Q: A tyrosine sits on a strand of the target, a GIY-YIG domain-containing protein from Alphaproteobacteria, and a nanobody is modelled against it.

The target sequence is: MLVFSRQPRGRNRSNLDLSQLQRRGQNFVYIIGSNDGGIWRSYVGWTIDLEARLDAHNTGKGAKSTRGRHWQLLYAEKHPTRGEAMSREWHLKRDRIFRKAVLPT

The starting nanobody is: EVQLVESGGGLVQAGGSLRLSCAASGFTGSFNQVTWYRQAPGKEREWVAAILRSGNTLYADSVKGRFTISRDNSKNTVYLQMNSLKPEDTAVYYCNVQLYTSSGRLSEYWGQGTQVTVSS

Backbone model:
Amino acid sequence: MLVFSRQPRGRNRSNLDLSQLQRRGQNFVYIIGSNDGGIWRSYVGWTIDLEARLDAHNTGKGAKSTRGRHWQLLYAEKHPTRGEAMSREWHLKRDRIFRKAVLPT
Amino acid sequence: EVQLVESGGGLVQAGGSLRLSCAASGFTGSFNQVTWYRQAPGKEREWVAAILRSGNTLYADSVKGRFTISRDNSKNTVYLQMNSLKPEDTAVYYCNVQLYTSSGRLSEYWGQGTQVTVSS
């Protein structure tokens, strides 16, 4: 269900709003990690745009708990619906074994 | 351009083994994550296994102990060794490759899928 981006596109004056949709079919559950002094911290989230969300975490616009750290993407999985992604995020946040397995050793 | 070629699928008796391959070519950069998904007729696509940049591996509960994901960096190929196959493993298996480029862009690629059929 993943979409590969292609650039560029031609101009038109039609209100082909379809060129601006696109984000609704991409539902990611992700784990980002930050290493500070040799100690890893992780954060689990969901998003429709991984790159934008990672940038938000790294510029202090993501979540209060991620402020002030540098984050890198450690894991991502895609789900066909928002509901599935949100449900998976909820469970993954609480899956200590999975989260530990994601961290670099 | 990046191309993914999946192979290794086929018809196998229950209890048998198959090894799927996902070979990538035409890219510069490094894998961030390679993930196998599968989809049986009439069902939603299901996450199966992943191998991370670190080399760490992750498995769905339904395949733990039977499937092993591995990577051969010299061939840019990821394998899914499937042992003790069951009829419920019958599906089209897709590999999904995430690349994290030096420019910070995350790109994802899918293979066309390879059929696995496990008969009883």

How do they meet?

A: That tyrosine is the target's Tyr75, touched by the binder's Gln33, Trp47, Leu52 and Leu58. The binder's CDR3 loop reaches a target helix at Leu50 and Glu51. Numbering is sequential along each chain, with no antibody scheme. Every structure here is computer-generated, and every effect on binding is predicted from those structures rather than measured. Each candidate is built on and compared with the template, the best design so far.

Q: The first candidate carries Leu52→Glu in CDR2 and Asn96→His in CDR3. Leu52 rests on the target's Tyr75 and Val102, while Asn96 has no stable contact. What happens?

A: The candidate ranks far lower, with no reliable pose. A charge probably suits that nonpolar patch poorly, though the mutations can't be separated.

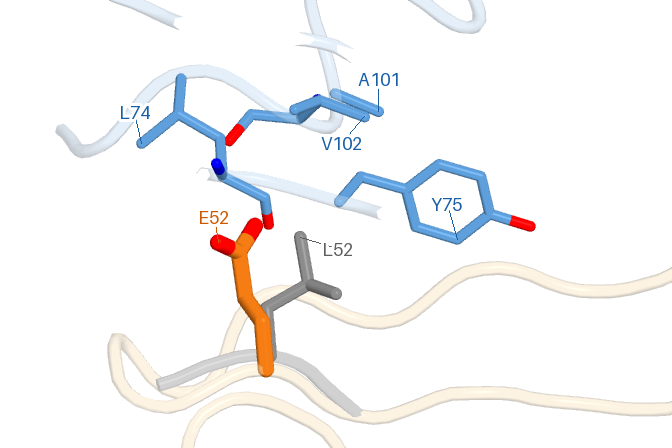
Leu52→Glu near the target's Tyr75 and Val102, overlaid on the template's pose, with the old side chain gray, the new one orange and target residues blue. Dashes in these pictures mark polar contacts in a single prediction; the text goes by what most predictions agree on, which may be fewer bonds.

Q: What about Leu52→Arg at that same patch, with Tyr109→Gly at a CDR3 position lacking steady target contact?

A: The pair is predicted to weaken binding sharply, and no convincing complex forms. The opposite charge may fit no better, or glycine may loosen the loop.

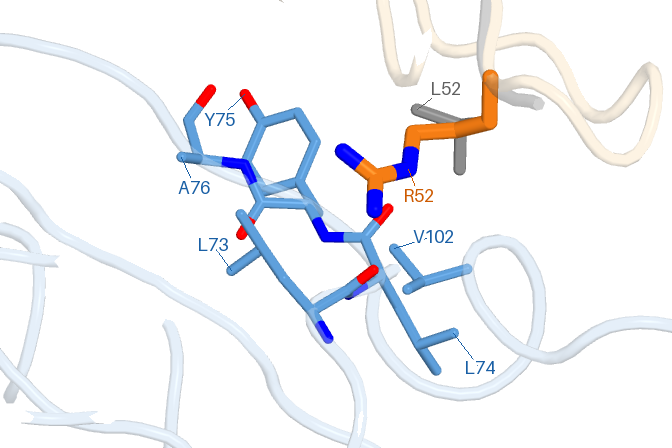
Leu52→Arg near the target's Tyr75 and Val102, overlaid on the template's pose.

Q: Leu58 in CDR2 lies against the target's Tyr75, Phe98 and Ala101. How does Leu58→Ile fare alongside Tyr109→Leu?

A: The modelled interaction gets much weaker, and the binder's placement is uncertain. Isoleucine is equally hydrophobic but branches nearer the backbone, so shape may matter. Tyr109 could also be supporting the binder's own structure.

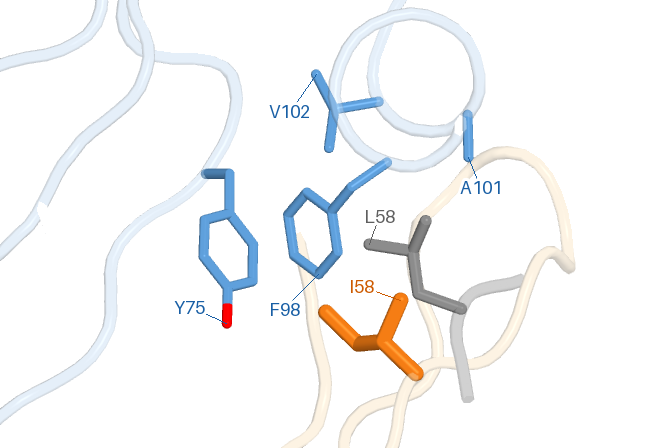
Leu58→Ile beside the target's Tyr75, Phe98 and Ala101.

Q: And Leu58→Tyr at that contact, paired with Tyr109→Asn?

A: This ranks far lower, again without a dependable pose, so the starting design remains the template. The ring may not fit leucine's space, although every candidate that has changed Leu58 so far also loses Tyr109.

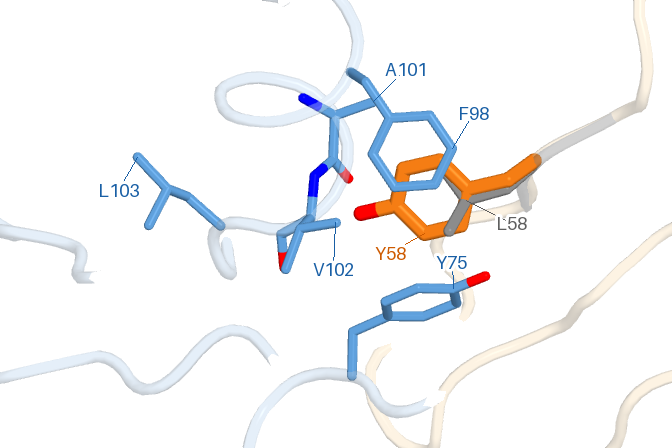
Leu58→Tyr near the target's Tyr75, Phe98 and Ala101, overlaid on the template's pose.

Q: In CDR3, Gln98 grazes the target's Leu73 and Ala76, and Gly104 grazes its Glu51. What do Gln98→Met and Gly104→Asn do?

A: They are predicted to boost binding greatly, and both enter the template. The pose shifts, with Met98 settling against the target's Ala76 and Asn104 making no steady contact. A flexible nonpolar chain plausibly suits that small hydrophobic spot better than an amide, but neither mutation is tested alone.

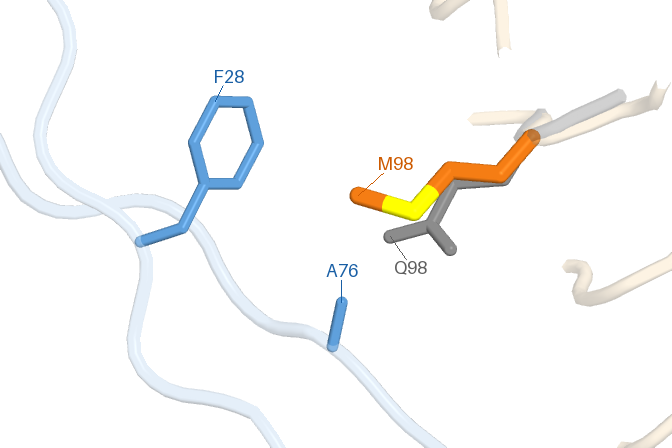
Gln98→Met beside the target's Phe28 and Ala76, with the earlier binder overlaid on the new pose.

Q: Next come Leu52→Phe and Asn56→Phe in CDR2. Leu52 now leans on the target's Val102, and Asn56 hydrogen-bonds to the backbone of its Ala101 and Leu103. What is the result?

A: Predicted binding weakens severely, and no credible pose emerges. Phenylalanine's side chain cannot make those hydrogen bonds, and the added rings may crowd the site.

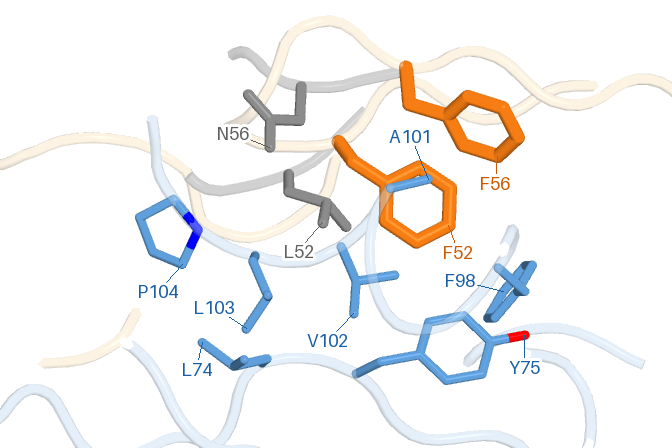
Asn56→Phe and Leu52→Phe near the target's Tyr75, Ala101, Val102 and Leu103.

Q: How about Leu52→His with Leu58→Tyr? Both leucines touch the target's Val102, and Leu58 also meets its Tyr75, Phe98 and Ala101.

A: The candidate ranks far lower. In a shifted pose, His52 hydrogen-bonds to the target's Leu74 backbone and touches its Tyr75 and Val102, while Tyr58 leaves the hydrophobic patch to bond with and lie against the target's Arg88. The binder's Trp47 loses its hydrogen bond to Tyr75, and Asn56 its bond to Leu103. The new contacts apparently fail to make up for the old arrangement.

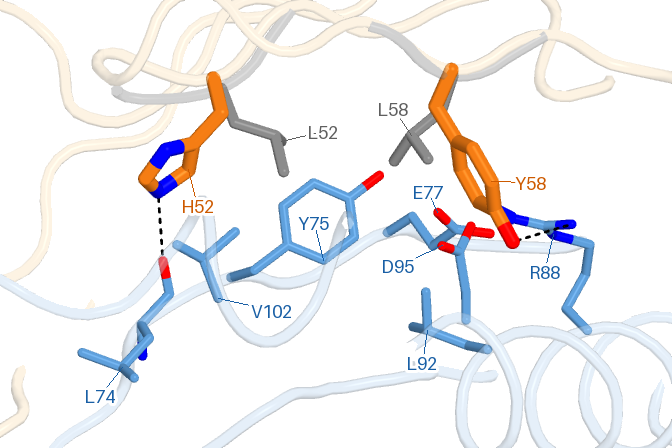
Leu58→Tyr and Leu52→His near the target's Leu74, Tyr75 and Arg88, with the template overlaid on the new pose.

Q: The binder's Ser54, in CDR2, touches the target's Pro104, and Tyr109 still has no steady partner. What follows from Ser54→Leu and Tyr109→His?

A: The modelled interaction gets weaker. The new leucine keeps the proline contact and His109 finds no partner, but the pose moves and the binder's Leu106 leaves the target's Leu73. That loss may contribute, though its cause is unclear.

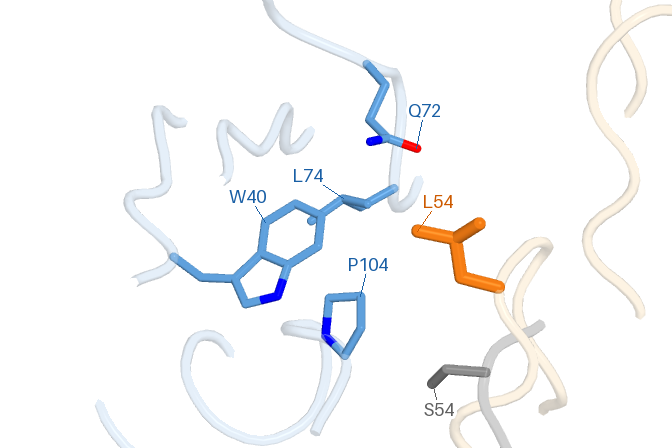
Ser54→Leu near the target's Trp40, Leu74 and Pro104.

Q: Suppose Met98→Gln restores the original residue against the target's Ala76, together with Val34→Ala at a CDR1 position without stable target contact?

A: That is predicted to diminish binding greatly. Gln98 only brushes Ala76, Ala34 stays out of contact, and the pose shifts. Despite gains elsewhere, the binder's Leu58 loses the target's Val102, and Leu106 loses its Leu73. This fits a useful role for methionine, though shrinking Val34 could also disturb the nanobody's core.

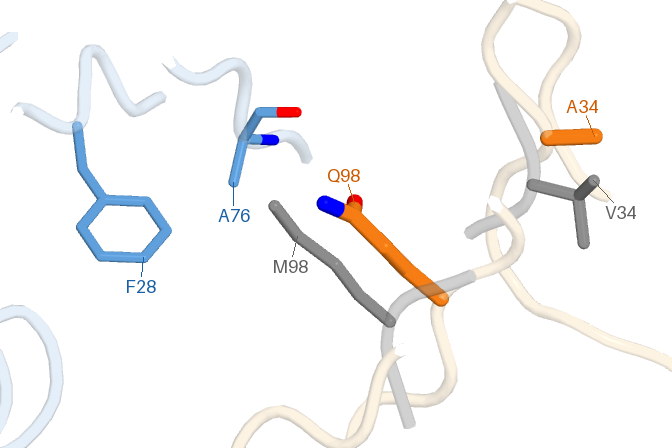
Met98→Gln and Val34→Ala, with the target's Phe28 and Ala76.

Q: In CDR3, Arg105 forms a salt bridge with the target's Glu51, and Glu108 forms one with its Lys78. What about Arg105→Lys and Glu108→Tyr?

A: This candidate ranks far lower and has no trustworthy pose. Lysine keeps its position's positive charge while tyrosine removes the negative one, so losing the bridge to Lys78 is a reasonable suspect.

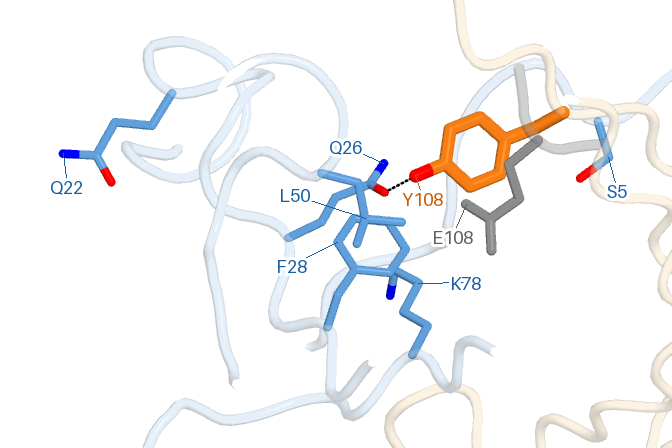
Glu108→Tyr near the target's Phe28 and Lys78.

Q: And if the same bridging residues become Arg105→Tyr and Glu108→Ser?

A: A large drop in binding is predicted, with the binder's position unresolved. Both replacements are neutral, so they probably forfeit the attraction to the target's charges.

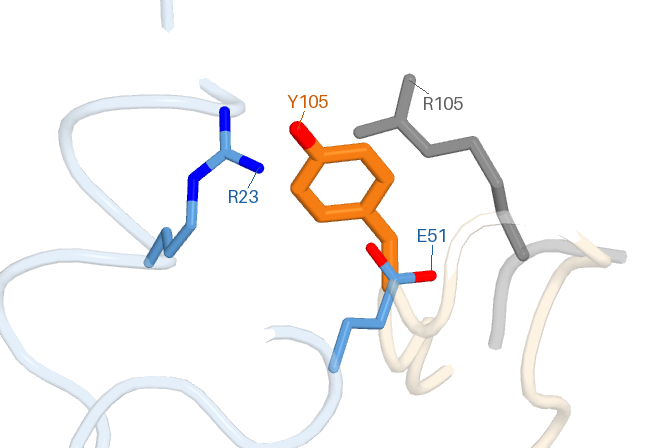
Arg105→Tyr near the target's Arg23 and Glu51, overlaid on the template's pose.

Q: Tyr100 in CDR3 lightly touches the target's Leu54 and Leu73. How does Tyr100→Arg do with Glu108→Pro, at the bridge to Lys78?

A: The modelled interaction gets far weaker, and no pose is dependable. Arginine would bring charge toward leucines, while proline removes the acid and constrains the backbone. Either could be responsible.

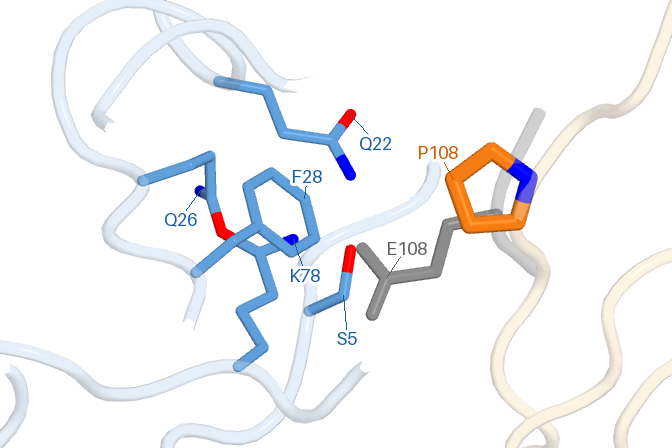
Glu108→Pro near the target's Phe28 and Lys78, overlaid on the template's pose.

Q: Asn32 in CDR1 just reaches the target's Leu73, and Leu52 rests on its Val102. What comes of Asn32→Val and Leu52→Glu?

A: The pair ranks far lower, without a settled complex. Glutamate at 52 has now fared poorly with different partners, which strengthens the suspicion that charge is unwelcome there.

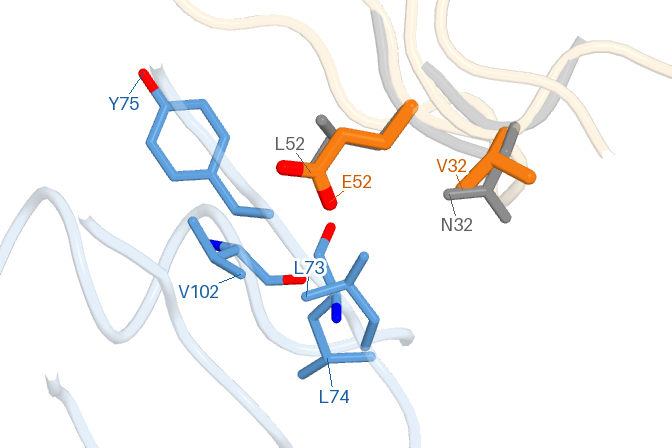
Leu52→Glu and Asn32→Val near the target's Leu73, Tyr75 and Val102, overlaid on the template's pose.

Q: Leu106 in CDR3 nestles against the target's Leu50, Glu51 and Leu73, and its backbone hydrogen-bonds to Glu51. What about Leu106→Phe with Leu52→Gly, at the Val102 contact?

A: They are predicted to weaken binding heavily, leaving no clear pose. Glycine removes the side chain that covers Val102, and phenylalanine may be too bulky for the other site.

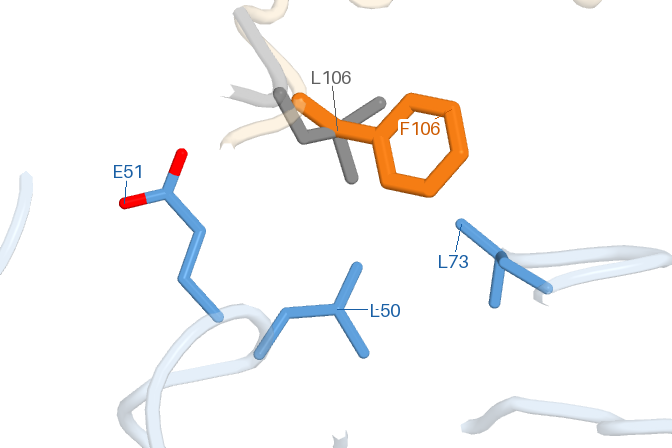
Leu106→Phe near the target's Leu50, Glu51 and Leu73, overlaid on the template's pose.

Q: What if Leu52→Phe, facing the target's Val102, is combined with Glu108→Phe, facing its Lys78?

A: The ranking falls steeply, and the model finds no reliable arrangement. Glu108→Phe rules out the salt bridge, and the ring at 52 may not fit, so hydrophobicity alone seems insufficient.

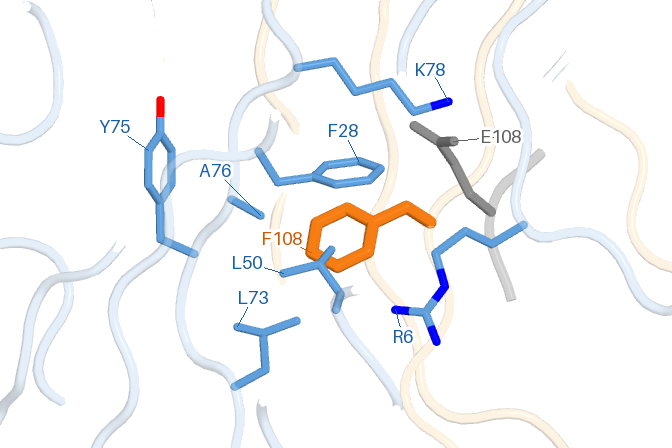
Glu108→Phe near the target's Phe28, Leu50 and Lys78.

Q: Leu106→Ile and Glu108→Asp alter the residues facing the target's Leu50, Glu51 and Leu73, and its Lys78, respectively. How do they fare?

A: The modelled interaction gets stronger, and this becomes the template. Ile106 keeps leucine's contacts and Asp108 keeps the salt bridge. As the pose shifts, the binder's framework residues Tyr37, Glu44 and Trp47 come to lie against the target's Lys78, Pro80 and Arg88, respectively, while Asn56 and Leu58 give up some contacts. Preserving the chemistry while adjusting the shape may let the framework sit better.

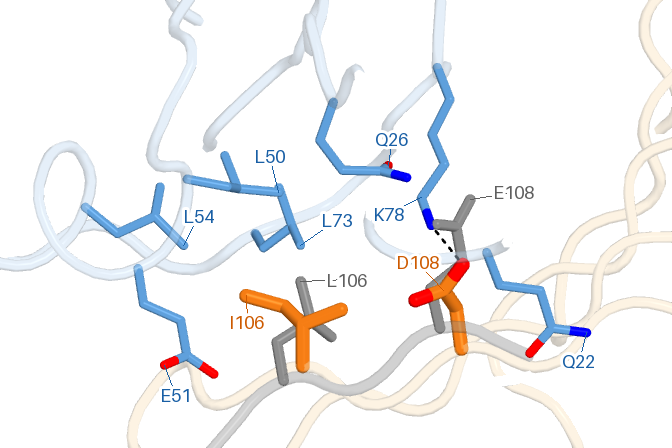
Leu106→Ile and Glu108→Asp beside the target's Leu50, Glu51, Leu73 and Lys78.

Q: Tyr100 now rests on the target's Leu73, and Asp108 bridges to its Lys78. What do Tyr100→Trp and Asp108→Glu bring?

A: They are predicted to strengthen binding, and both are carried forward. Trp100 covers the target's Leu73 and Leu74 and hydrogen-bonds to the Leu73 backbone. Glu108 keeps the bridge and again lies along Lys78, although the binder's Trp47 loses Arg88 and Leu52 loses Tyr75. Tryptophan's broad ring and hydrogen-bond donor plausibly suit this strand, but the credit can't be divided.

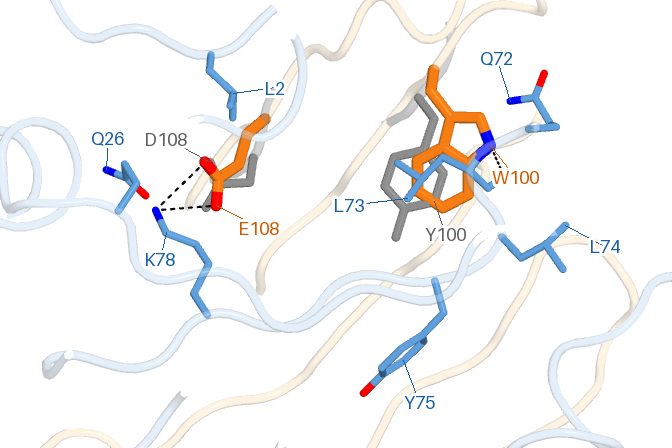
Tyr100→Trp and Asp108→Glu beside the target's Leu73, Leu74 and Lys78.

Q: Leu58 sits on the target's Tyr75 and Phe98, and Ile106 on its Leu50, Glu51 and Leu73. What happens with Leu58→Ala and Ile106→Ala?

A: Predicted binding diminishes sharply. The pose shifts, Ala58 reaches only Phe98, and Ala106 retains just the backbone bond to Glu51. The binder's Trp47 also stops resting on Tyr75. Methyl groups are probably too small to fill these sites.

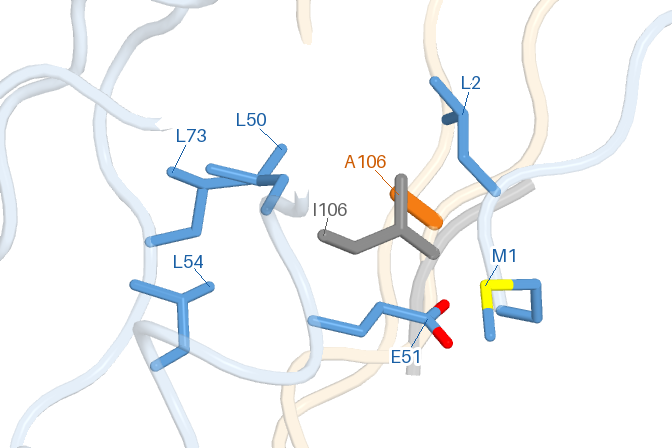
Ile106→Ala near the target's Leu50, Glu51 and Leu73.

Q: The binder's Asn104 now touches the target's Leu54 and hydrogen-bonds to its Gln72 and the backbone of its Trp71 and Leu73. Arg105 bridges to the target's Glu51 and Asp55. What about Asn104→Met and Arg105→His?

A: The candidate ranks lower, so the template stands. In a shifted pose, Met104 lies against Leu54, Gln72 and Leu73 without the hydrogen bonds, and His105 only skims Glu51. The added nonpolar contact probably doesn't repay the lost bonds and salt bridges.

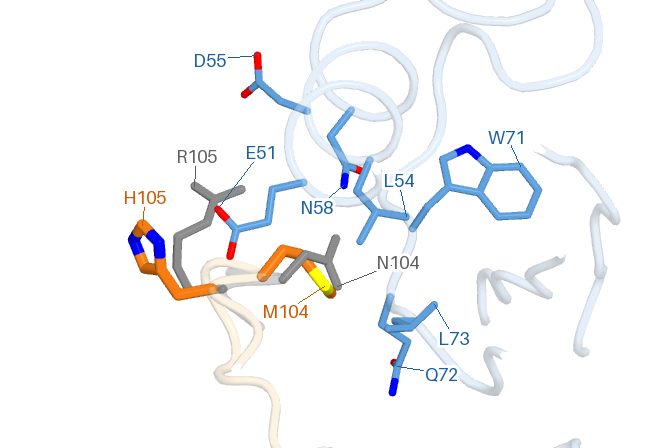
Asn104→Met and Arg105→His near the target's Glu51, Asp55, Trp71, Gln72 and Leu73.

Q: Which design is best overall?

A: The one carrying Gln98→Met, Tyr100→Trp, Gly104→Asn and Leu106→Ile, all in CDR3, with position 108 back at glutamate. It ranks far higher than the start, and its interface is predicted with confidence.

Its sequence is: EVQLVESGGGLVQAGGSLRLSCAASGFTGSFNQVTWYRQAPGKEREWVAAILRSGNTLYADSVKGRFTISRDNSKNTVYLQMNSLKPEDTAVYYCNVMLWTSSNRISEYWGQGTQVTVSS

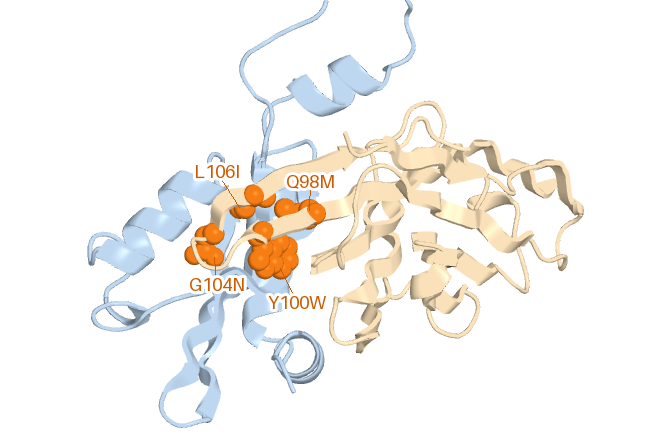
The final complex, with the target pale blue, the binder pale orange and side chains that differ from the start as orange spheres.

Q: What does this target want from a binder?

A: The predictions favor keeping the binder's Gln33, Trp47 and Leu58 around the target's Tyr75, with Leu52 on its Val102, and Tyr37 and Asn56 bonding to its backbone. In CDR3 they favor methionine at 98 against the target's Ala76, tryptophan at 100 over its Leu73 and Leu74, asparagine at 104 for hydrogen bonds along that strand, and a branched aliphatic residue at 106 between its Leu50 and Leu73. Charges should be matched, with arginine at 105 for the target's Glu51 and Asp55, and either acid at 108 for its Lys78.

They disfavor charges, rings or glycine at 52, replacing Leu58, shrinking 106 to alanine and neutralizing 108. Every candidate replacing Tyr109 also ranks lower, although it has no steady target contact. Because all mutations come in pairs, these preferences for individual positions remain inferences.